# Tuning a minibinder for a U-box domain-containing protein

The starting design is a 72-residue minibinder that lays its second helix across its target, U-box domain-containing protein 35-like from the 50 kb inversion clade. The structures and outcomes described here come from a structural model, so they are plausible predictions that no experiment has checked.

Target sequence, possibly a single domain: MDRIQERDESNRSRHSSSSVVALAIKGNKKSKYVVQWALNKFVPEGMIVFKLIHVHAGIVGVPTPMGNLLPISQVRDDVAAAYRQEVEWQTNQMLLPFKKMCEQRKVHVDVVVIESDDVASAVAEEITKDGITKLVVGASSGGLFKSRTPGTPSTLSVNAFNLKCQFYIG

Starting binder: MDEEERKERLRELKREARKFKKEFKEEMREYKKRKKNSGKSHFALDDLFDFILVFIEYRRYKREIKQLLEQQ

In silico complex, binder last:
């Protein structure tokens, strides 16, 4: 009588039986095609959960009405907090259509936003943390996960960080 | 969001944006007045930061309006 107890991620999968696919979402014009490609590729496999990973650079400046930037370390704390909240809001609004695309295809989706100046390392660390073995990136992002040796690919199995992970170019 | 909900949301956002634009213009006038009257820029940094806070909020409303218009 012992089903695995349902939790926050239970609507579409059980804990140990779902296949998780990470999608690195840059937030540019091509990002929706990356999501669409991943849905078309992986929905037929069944029992799929997506993790959308978006990495943005650290905030170093706050825009002013005069058209310049003030270093964020030099503004009052509430100004810095307000600007960080604006950036967070913009990021969530940018990611929302991608989350809805997945939900419309009945794919459970987790969204992770990471602040880092090293996109490839942040994504690699996140997928290693969860044991994710499939990562989709857009064509413009493929170089971020290669070694310094050129090469490139649109390849289905690139292990750029010594990860046991299949890489897909969407 | 259906068409009527979207139009109502736009009206609300435009009202909020006008409120913040009015506040932004008032802060600019106060900044200019203090600079003239003191003979030096002794307006407090707090006044500058208050001005930037209003600016940030106004930008957010304008961006949300832009997003809704692009969904047509």
């Amino acid at each position: 009588m012992d089903r695995i107890q349902e939790r926050d991620e239970s609507n579409r999968s059980r804990h140990s039986s779902s296949s998780v696919v990470a999608l690195a979402i840059k937030g540019n014009k091509k990002s929706k095609y990356v999501v669409q490609w991943a849905l078309n590729k992986f929905v037929p496999e069944g029992m799929i959960v997506f993790k959308l990973i978006h990495v943005h650079a650290g905030i170093v400046g706050v825009p002013t009405p005069m058209g310049n930037l003030l270093p964020i370390s030099q503004v009052r704390d509430d100004v810095a907090a307000a600007y960080r909240q604006e950036v967070e809001w913009q990021t969530n609004q940018m990611l929302l259509p991608f989350k809805k695309m997945c939900e419309q295809r009945k794919v459970h989706v987790d969204v992770v936003v990471i602040e880092s100046d090293d996109v490839a390392s942040a994504v690699a660390e996140e997928i290693t943390k969860d044991g994710i073995t499939k990562l989709v990136v857009g064509a413009s992002s493929g170089g971020l996960f290669k070694s310094r040796t050129p090469g490139t690919p649109s390849t289905l199995s690139v292990n750029a960080f010594n990860l046991k992970c299949q890489f897909y170019i969407g | 969001m259906d068409e009527e909900e979207r139009k109502e949301r736009l009206r609300e956002l435009k009202r909020e944006a006008r409120k913040f634009k009015k506040e932004f213009k008032e802060e600019m006038r106060e900044y200019k007045k203090r600079k003239k009257n003191s003979g030096k820029s002794h307006f407090a940094l707090d006044d500058l930061f208050d001005f930037i806070l209003v600016f940030i909020e106004y930008r957010r409303y304008k961006r949300e309006i832009k997003q809704l218009l692009e969904q047509q």

The binder's F24, F51 and F55 gather around the target's P65, while binder F49, I52 and L53 surround target V79. Binder D46 and D50 form salt bridges with target R76. Farther along, binder I56 meets target Y83 and E86, binder R60 and E64 lie against target W89, and binder R63 pairs with target E86.

Each design makes substitutions in the binder and is compared with the parent, the best design so far.

## 1. What do F to L at position 49, L to M at position 53 and R to Q at position 59 do?

Together they are predicted to impair binding. In the parent, F49 covers the target's V75, R76 and V79, L53 meets its D78 and V79, and R59 rests on its P63. The variant cannot be placed reliably. Losing the broad ring at 49 may matter, but no single substitution can be blamed.

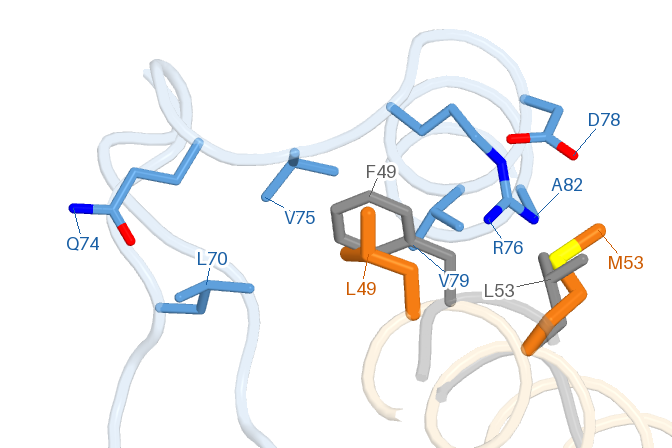
F to L at 49 and L to M at 53 near target V75, R76, D78 and V79, with old side chains gray, new ones orange and target residues blue. Here and below, any dashes link polar atoms that lie close in one sampled model; the text counts only contacts that most of the models share.

## 2. How does the binder fare with R to H at position 60 and R to Y at position 63?

The modelled interface improves, and this design becomes the parent. H60 keeps the contact with the target's W89 and also lies against its E86, forming a hydrogen bond there. Y63 gives up the salt bridge to target E86 but keeps touching Q90 and reaches W89. Rings probably suit the flat tryptophan better than flexible arginines do, though the credit belongs to the pair.

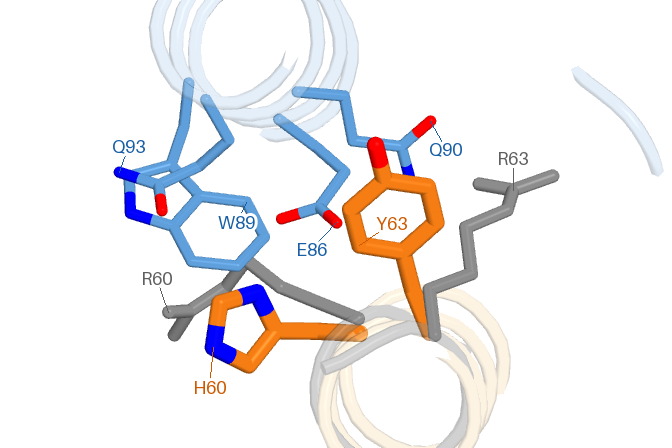
R to H at 60 and R to Y at 63, with target E86, W89 and Q90.

## 3. What follows from D to N at position 46, Y to F at position 63 and Q to I at position 67?

Predicted affinity is about the same, so the parent stays. N46 hydrogen-bonds to the target's R76 in place of the salt bridge. F63 meets target W89 and Q90 as tyrosine does, suggesting that the hydroxyl is dispensable. Q67 only grazes target W89 and Q93, and I67 makes no lasting contact.

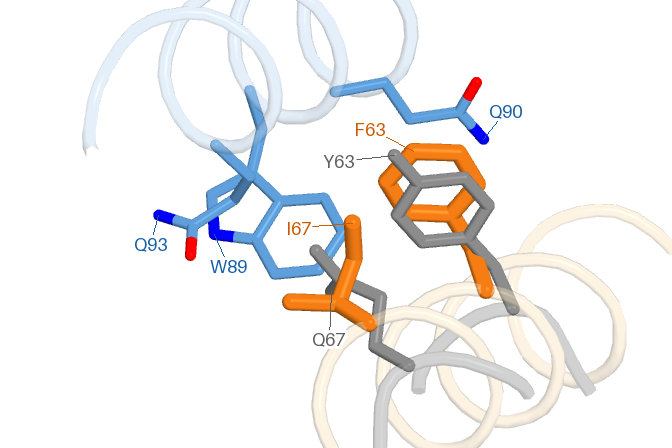
Y to F at 63 and Q to I at 67, with target W89, Q90 and Q93.

## 4. What happens with I to K at position 56?

This design scores far below the parent. I56 sits against the target's Y83, whereas K56 only brushes its E86. Binder R59 gains a salt bridge to that glutamate, but H60 loses its packing there and E64 leaves target W89. The likely cause is a charged group where the target offers a nonpolar surface.

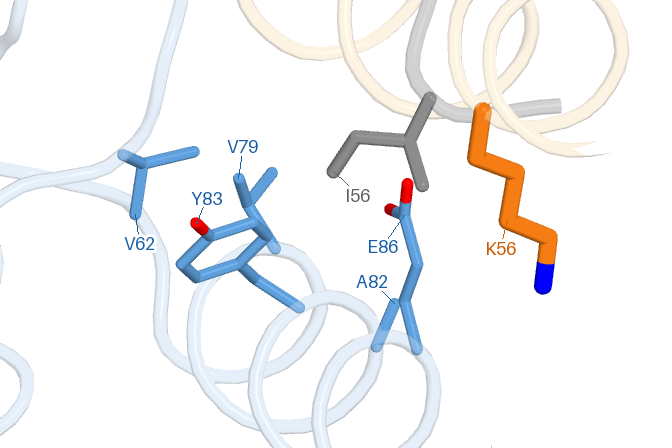
I to K at 56, with target V79, A82, Y83 and E86.

## 5. What comes of F to L at position 49 with E to P at position 64?

The result is a poorer predicted binder that sits differently on the target. L49 leaves the target's V75, R76 and V79 and just reaches its L156, while P64 loses target W89. Proline tends to disrupt helices and leucine covers less surface than phenylalanine, so either could contribute.

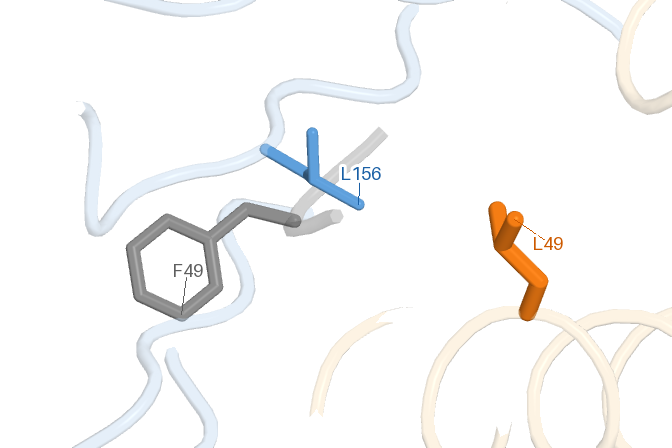
F to L at 49 near target L156, with the old binder laid onto the new pose.

## 6. What is the effect of E to W at position 64?

The design scores level with the parent and is not kept. W64 lies against the target's W89, as the glutamate does. Binder Y63 and Q67 gain hydrogen bonds to the target backbone at Q90 and Q93, and I56 reaches target A82, but D46 loses its backbone hydrogen bond with target R76. These shifts bring no net predicted gain.

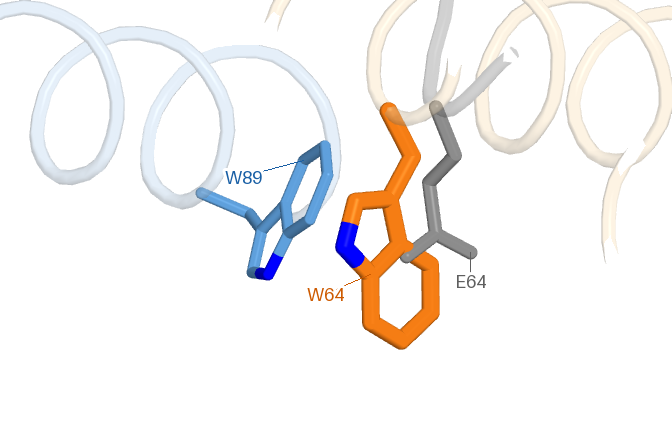
E to W at 64, with target W89.

## 7. How does M to K at position 28 turn out?

Predicted affinity is higher, and K28 is carried forward in the new parent. Neither residue at this first-helix position makes lasting contact with the target, and the only contact change is the loss of the backbone hydrogen bond between binder D46 and target R76. The contacts do not explain the gain.

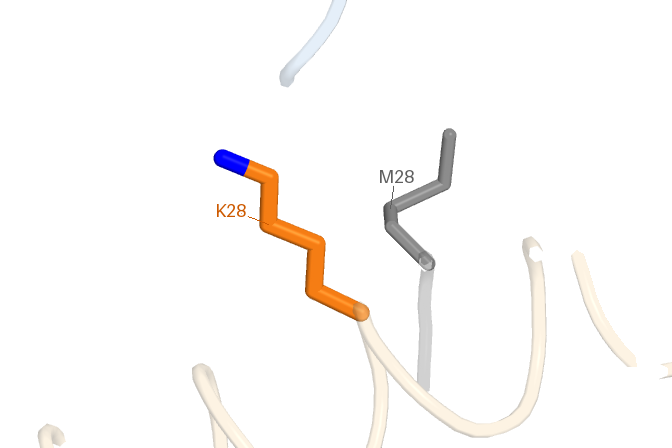
M to K at 28, with no target residue close enough to draw.

## 8. What do R to L at position 59 and H to I at position 60 do?

The modelled interface deteriorates sharply, leaving no dependable placement. In the parent, R59 merely skims the target's P63, while H60 hydrogen-bonds to its E86 and lies against its W89. Isoleucine offers neither a ring nor a polar side chain, which makes position 60 the likelier cause, although the substitutions are not separated.

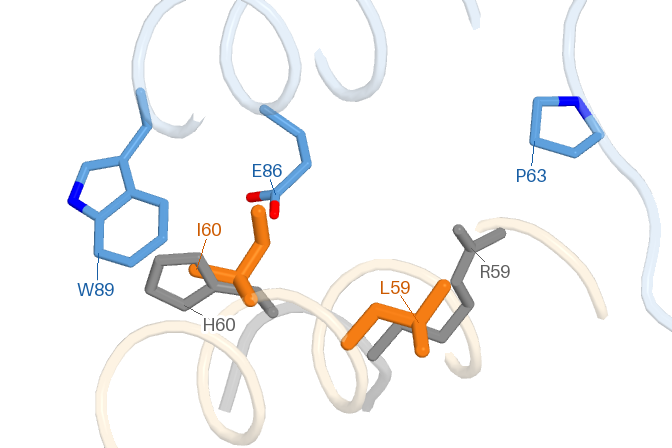
H to I at 60 and R to L at 59 near target P63, E86 and W89, with the variant laid onto the earlier design's pose.

## 9. What happens with L to F at position 48, D to S at position 50 and F to M at position 55?

Predicted binding is essentially unchanged, and the parent stays. F48 settles against the target's T64, M66 and L70, where leucine makes only glancing contact. M55 covers target P63, T64 and P65 as phenylalanine does, but S50 gives up the salt bridge to target R76. The added packing may offset the lost charge pair.

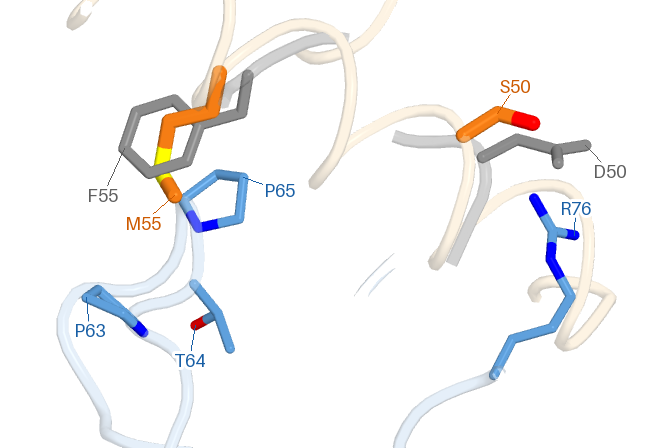
F to M at 55 and D to S at 50, with target P63, T64, P65 and R76.

## 10. How does the binder fare with F to I at position 49 and D to E at position 50?

It is a much poorer predicted binder, with no trustworthy position on the target. Both original residues engage the target's R76, F49 by packing and D50 by charge. Glutamate keeps that charge, and design 9 tolerates serine at 50, so suspicion falls mainly, though not conclusively, on the lost ring at 49.

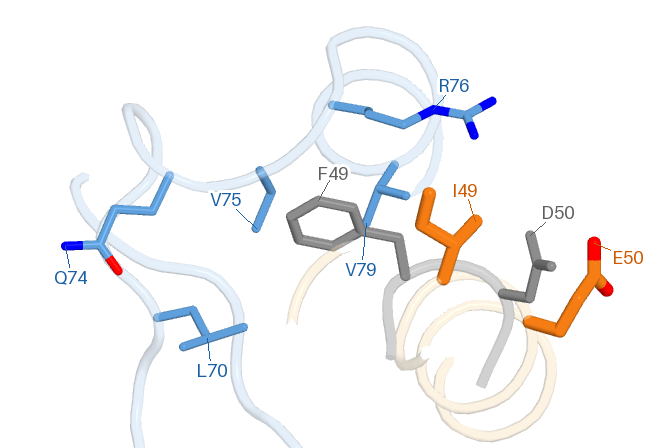
F to I at 49 and D to E at 50, with target V75, R76 and V79.

## 11. What follows from E to F at position 64?

This substitution is predicted to impair binding. F64 touches the target's W89 just as E64 does, so the contacts leave the drop unexplained. Since tryptophan here is neutral, neither bulk nor loss of charge is a sufficient explanation.

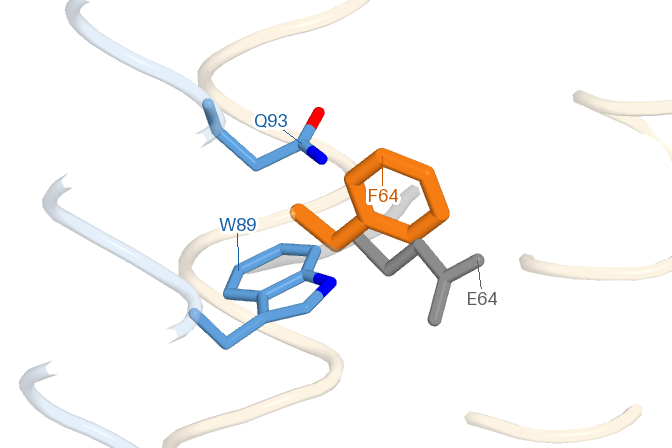
E to F at 64, with target W89 and Q93.

## 12. What comes of D to E at position 46, F to Y at position 49 and H to R at position 60?

The design scores below the parent. E46 keeps the salt bridge to the target's R76. Y49 retains phenylalanine's contacts and adds a hydrogen bond to the target backbone at Q74. R60 forms a salt bridge with target E86 and still touches W89, but loses histidine's packing against the glutamate. That reversal of a substitution from design 2 may be the cost, though it is not isolated.

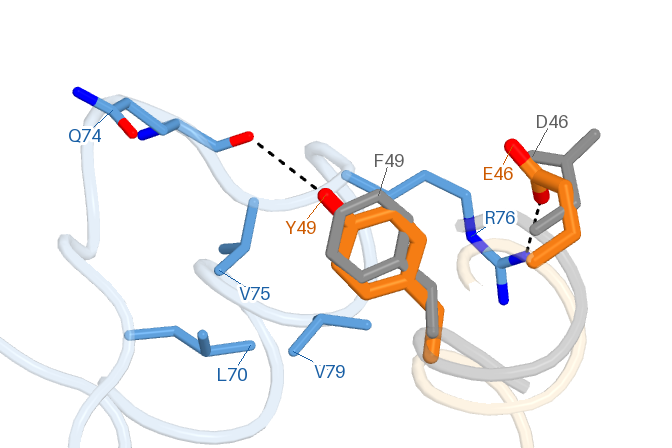
F to Y at 49 and D to E at 46, with target Q74, V75, R76 and V79.

## 13. What is the effect of D to N at position 46 alone?

Predicted affinity holds steady, and the parent is retained. The salt bridge to the target's R76 gives way to a faint contact. The charge at 46 appears dispensable, perhaps because binder D50 still pairs with the same arginine.

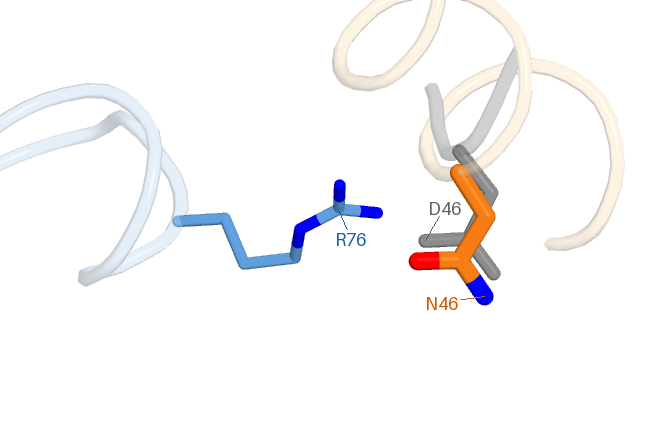
D to N at 46, with target R76.

## 14. What do L to A at position 13, D to N at position 46 and D to Q at position 47 do?

They are predicted to improve binding, and all three pass into the new parent. N46 hydrogen-bonds to the target's R76 in place of the salt bridge, and binder I56 gains contact with target E86. Positions 13 and 47 have no lasting target contact before or after. N46 alone is neutral, so the gain presumably involves the other substitutions, in a way the contacts do not reveal.

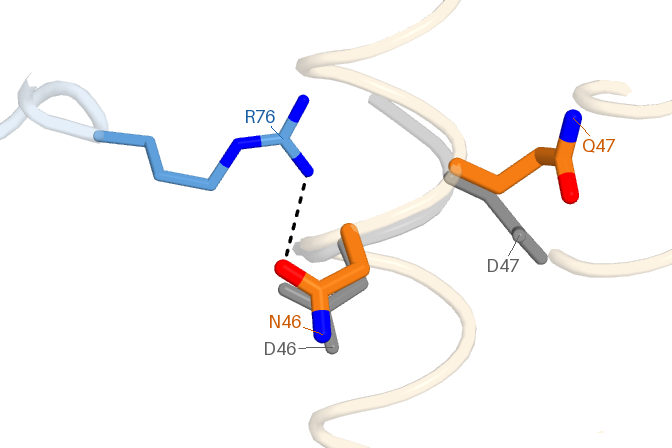
D to N at 46 and D to Q at 47, with target R76.

## 15. What happens with F to M at position 24?

The design scores about even with the parent and is not adopted. F24 rests against the target's P65, and M24 loses that contact. It may be expendable because binder F51 and F55 also cover the proline.

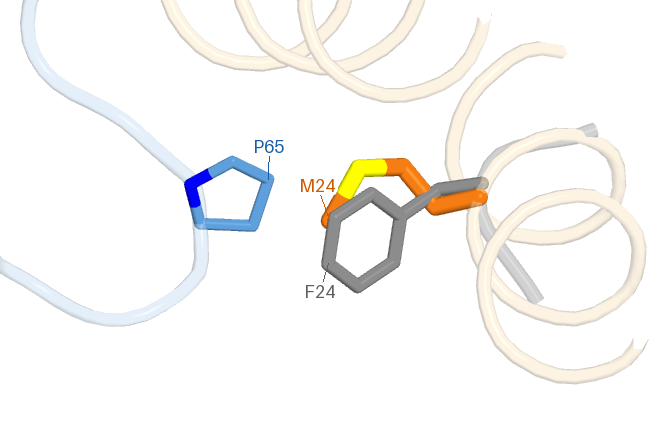
F to M at 24, with target P65.

## 16. What comes of F to Y at position 49, I to V at position 52 and Y to H at position 63?

Predicted binding is much the same, so the parent stands. Y49 keeps phenylalanine's contacts and again hydrogen-bonds to the target backbone at Q74. The shorter V52 holds target T64 but loses V79, and I56 loses target E86. H63 stays against target W89 and hydrogen-bonds to Q90. The new polar contacts may balance the lost packing.

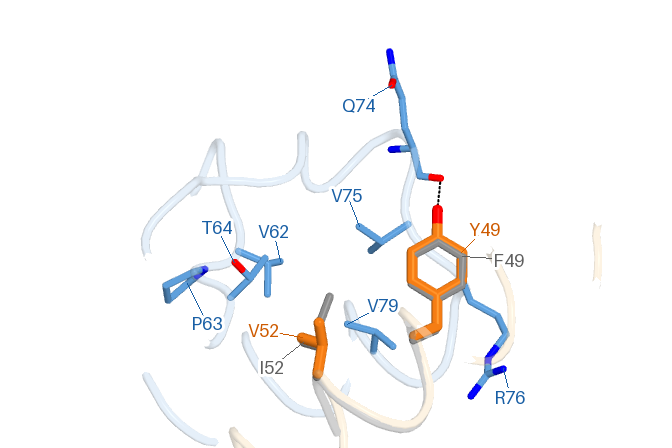
F to Y at 49 and I to V at 52, with target T64, Q74, V75, R76 and V79.

## The best design

Design 14 is the best overall, scoring far above the start with a confidently modelled interface. It carries A13, K28, N46, Q47, H60 and Y63.

Final binder: MDEEERKERLREAKREARKFKKEFKEEKREYKKRKKNSGKSHFALNQLFDFILVFIEYRHYKYEIKQLLEQQ

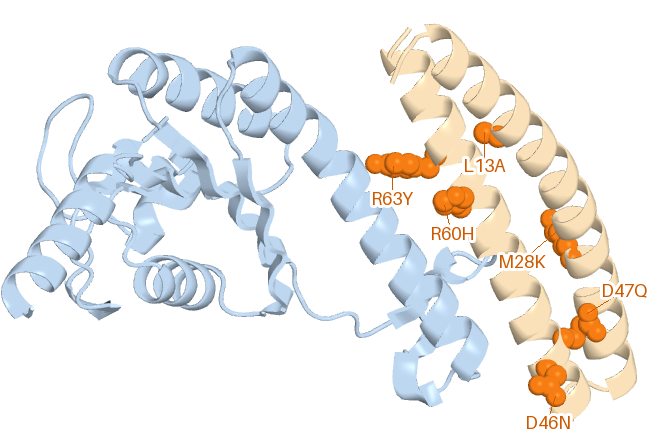
The whole final complex, with the target pale blue, the binder pale orange and side chains that differ from the start as orange spheres.

## What this target wants

The predictions favor a helix with a nonpolar center and rings toward both ends of its contact face. Binder position 49 appears to need F or Y over the target's V75, R76 and V79, and position 56 suits isoleucine against target Y83. Binder I52 and L53 flank target V79, while F51 and F55 cover target P65, with methionine tolerated at 55 in combination. Near target E86 and W89, the predictions favor histidine at binder position 60 together with a ring at 63, where Y, F and H all appear workable. At target R76, binder D50 supplies a salt bridge and position 46 can be neutral.

The predictions argue against lysine at binder position 56 and phenylalanine at 64. Designs with L or I at 49, I at 60 or P at 64 also fare worse, though always alongside other substitutions. Extra contacts alone do not ensure higher predicted affinity, and a substitution away from the interface, such as lysine at 28, can raise it.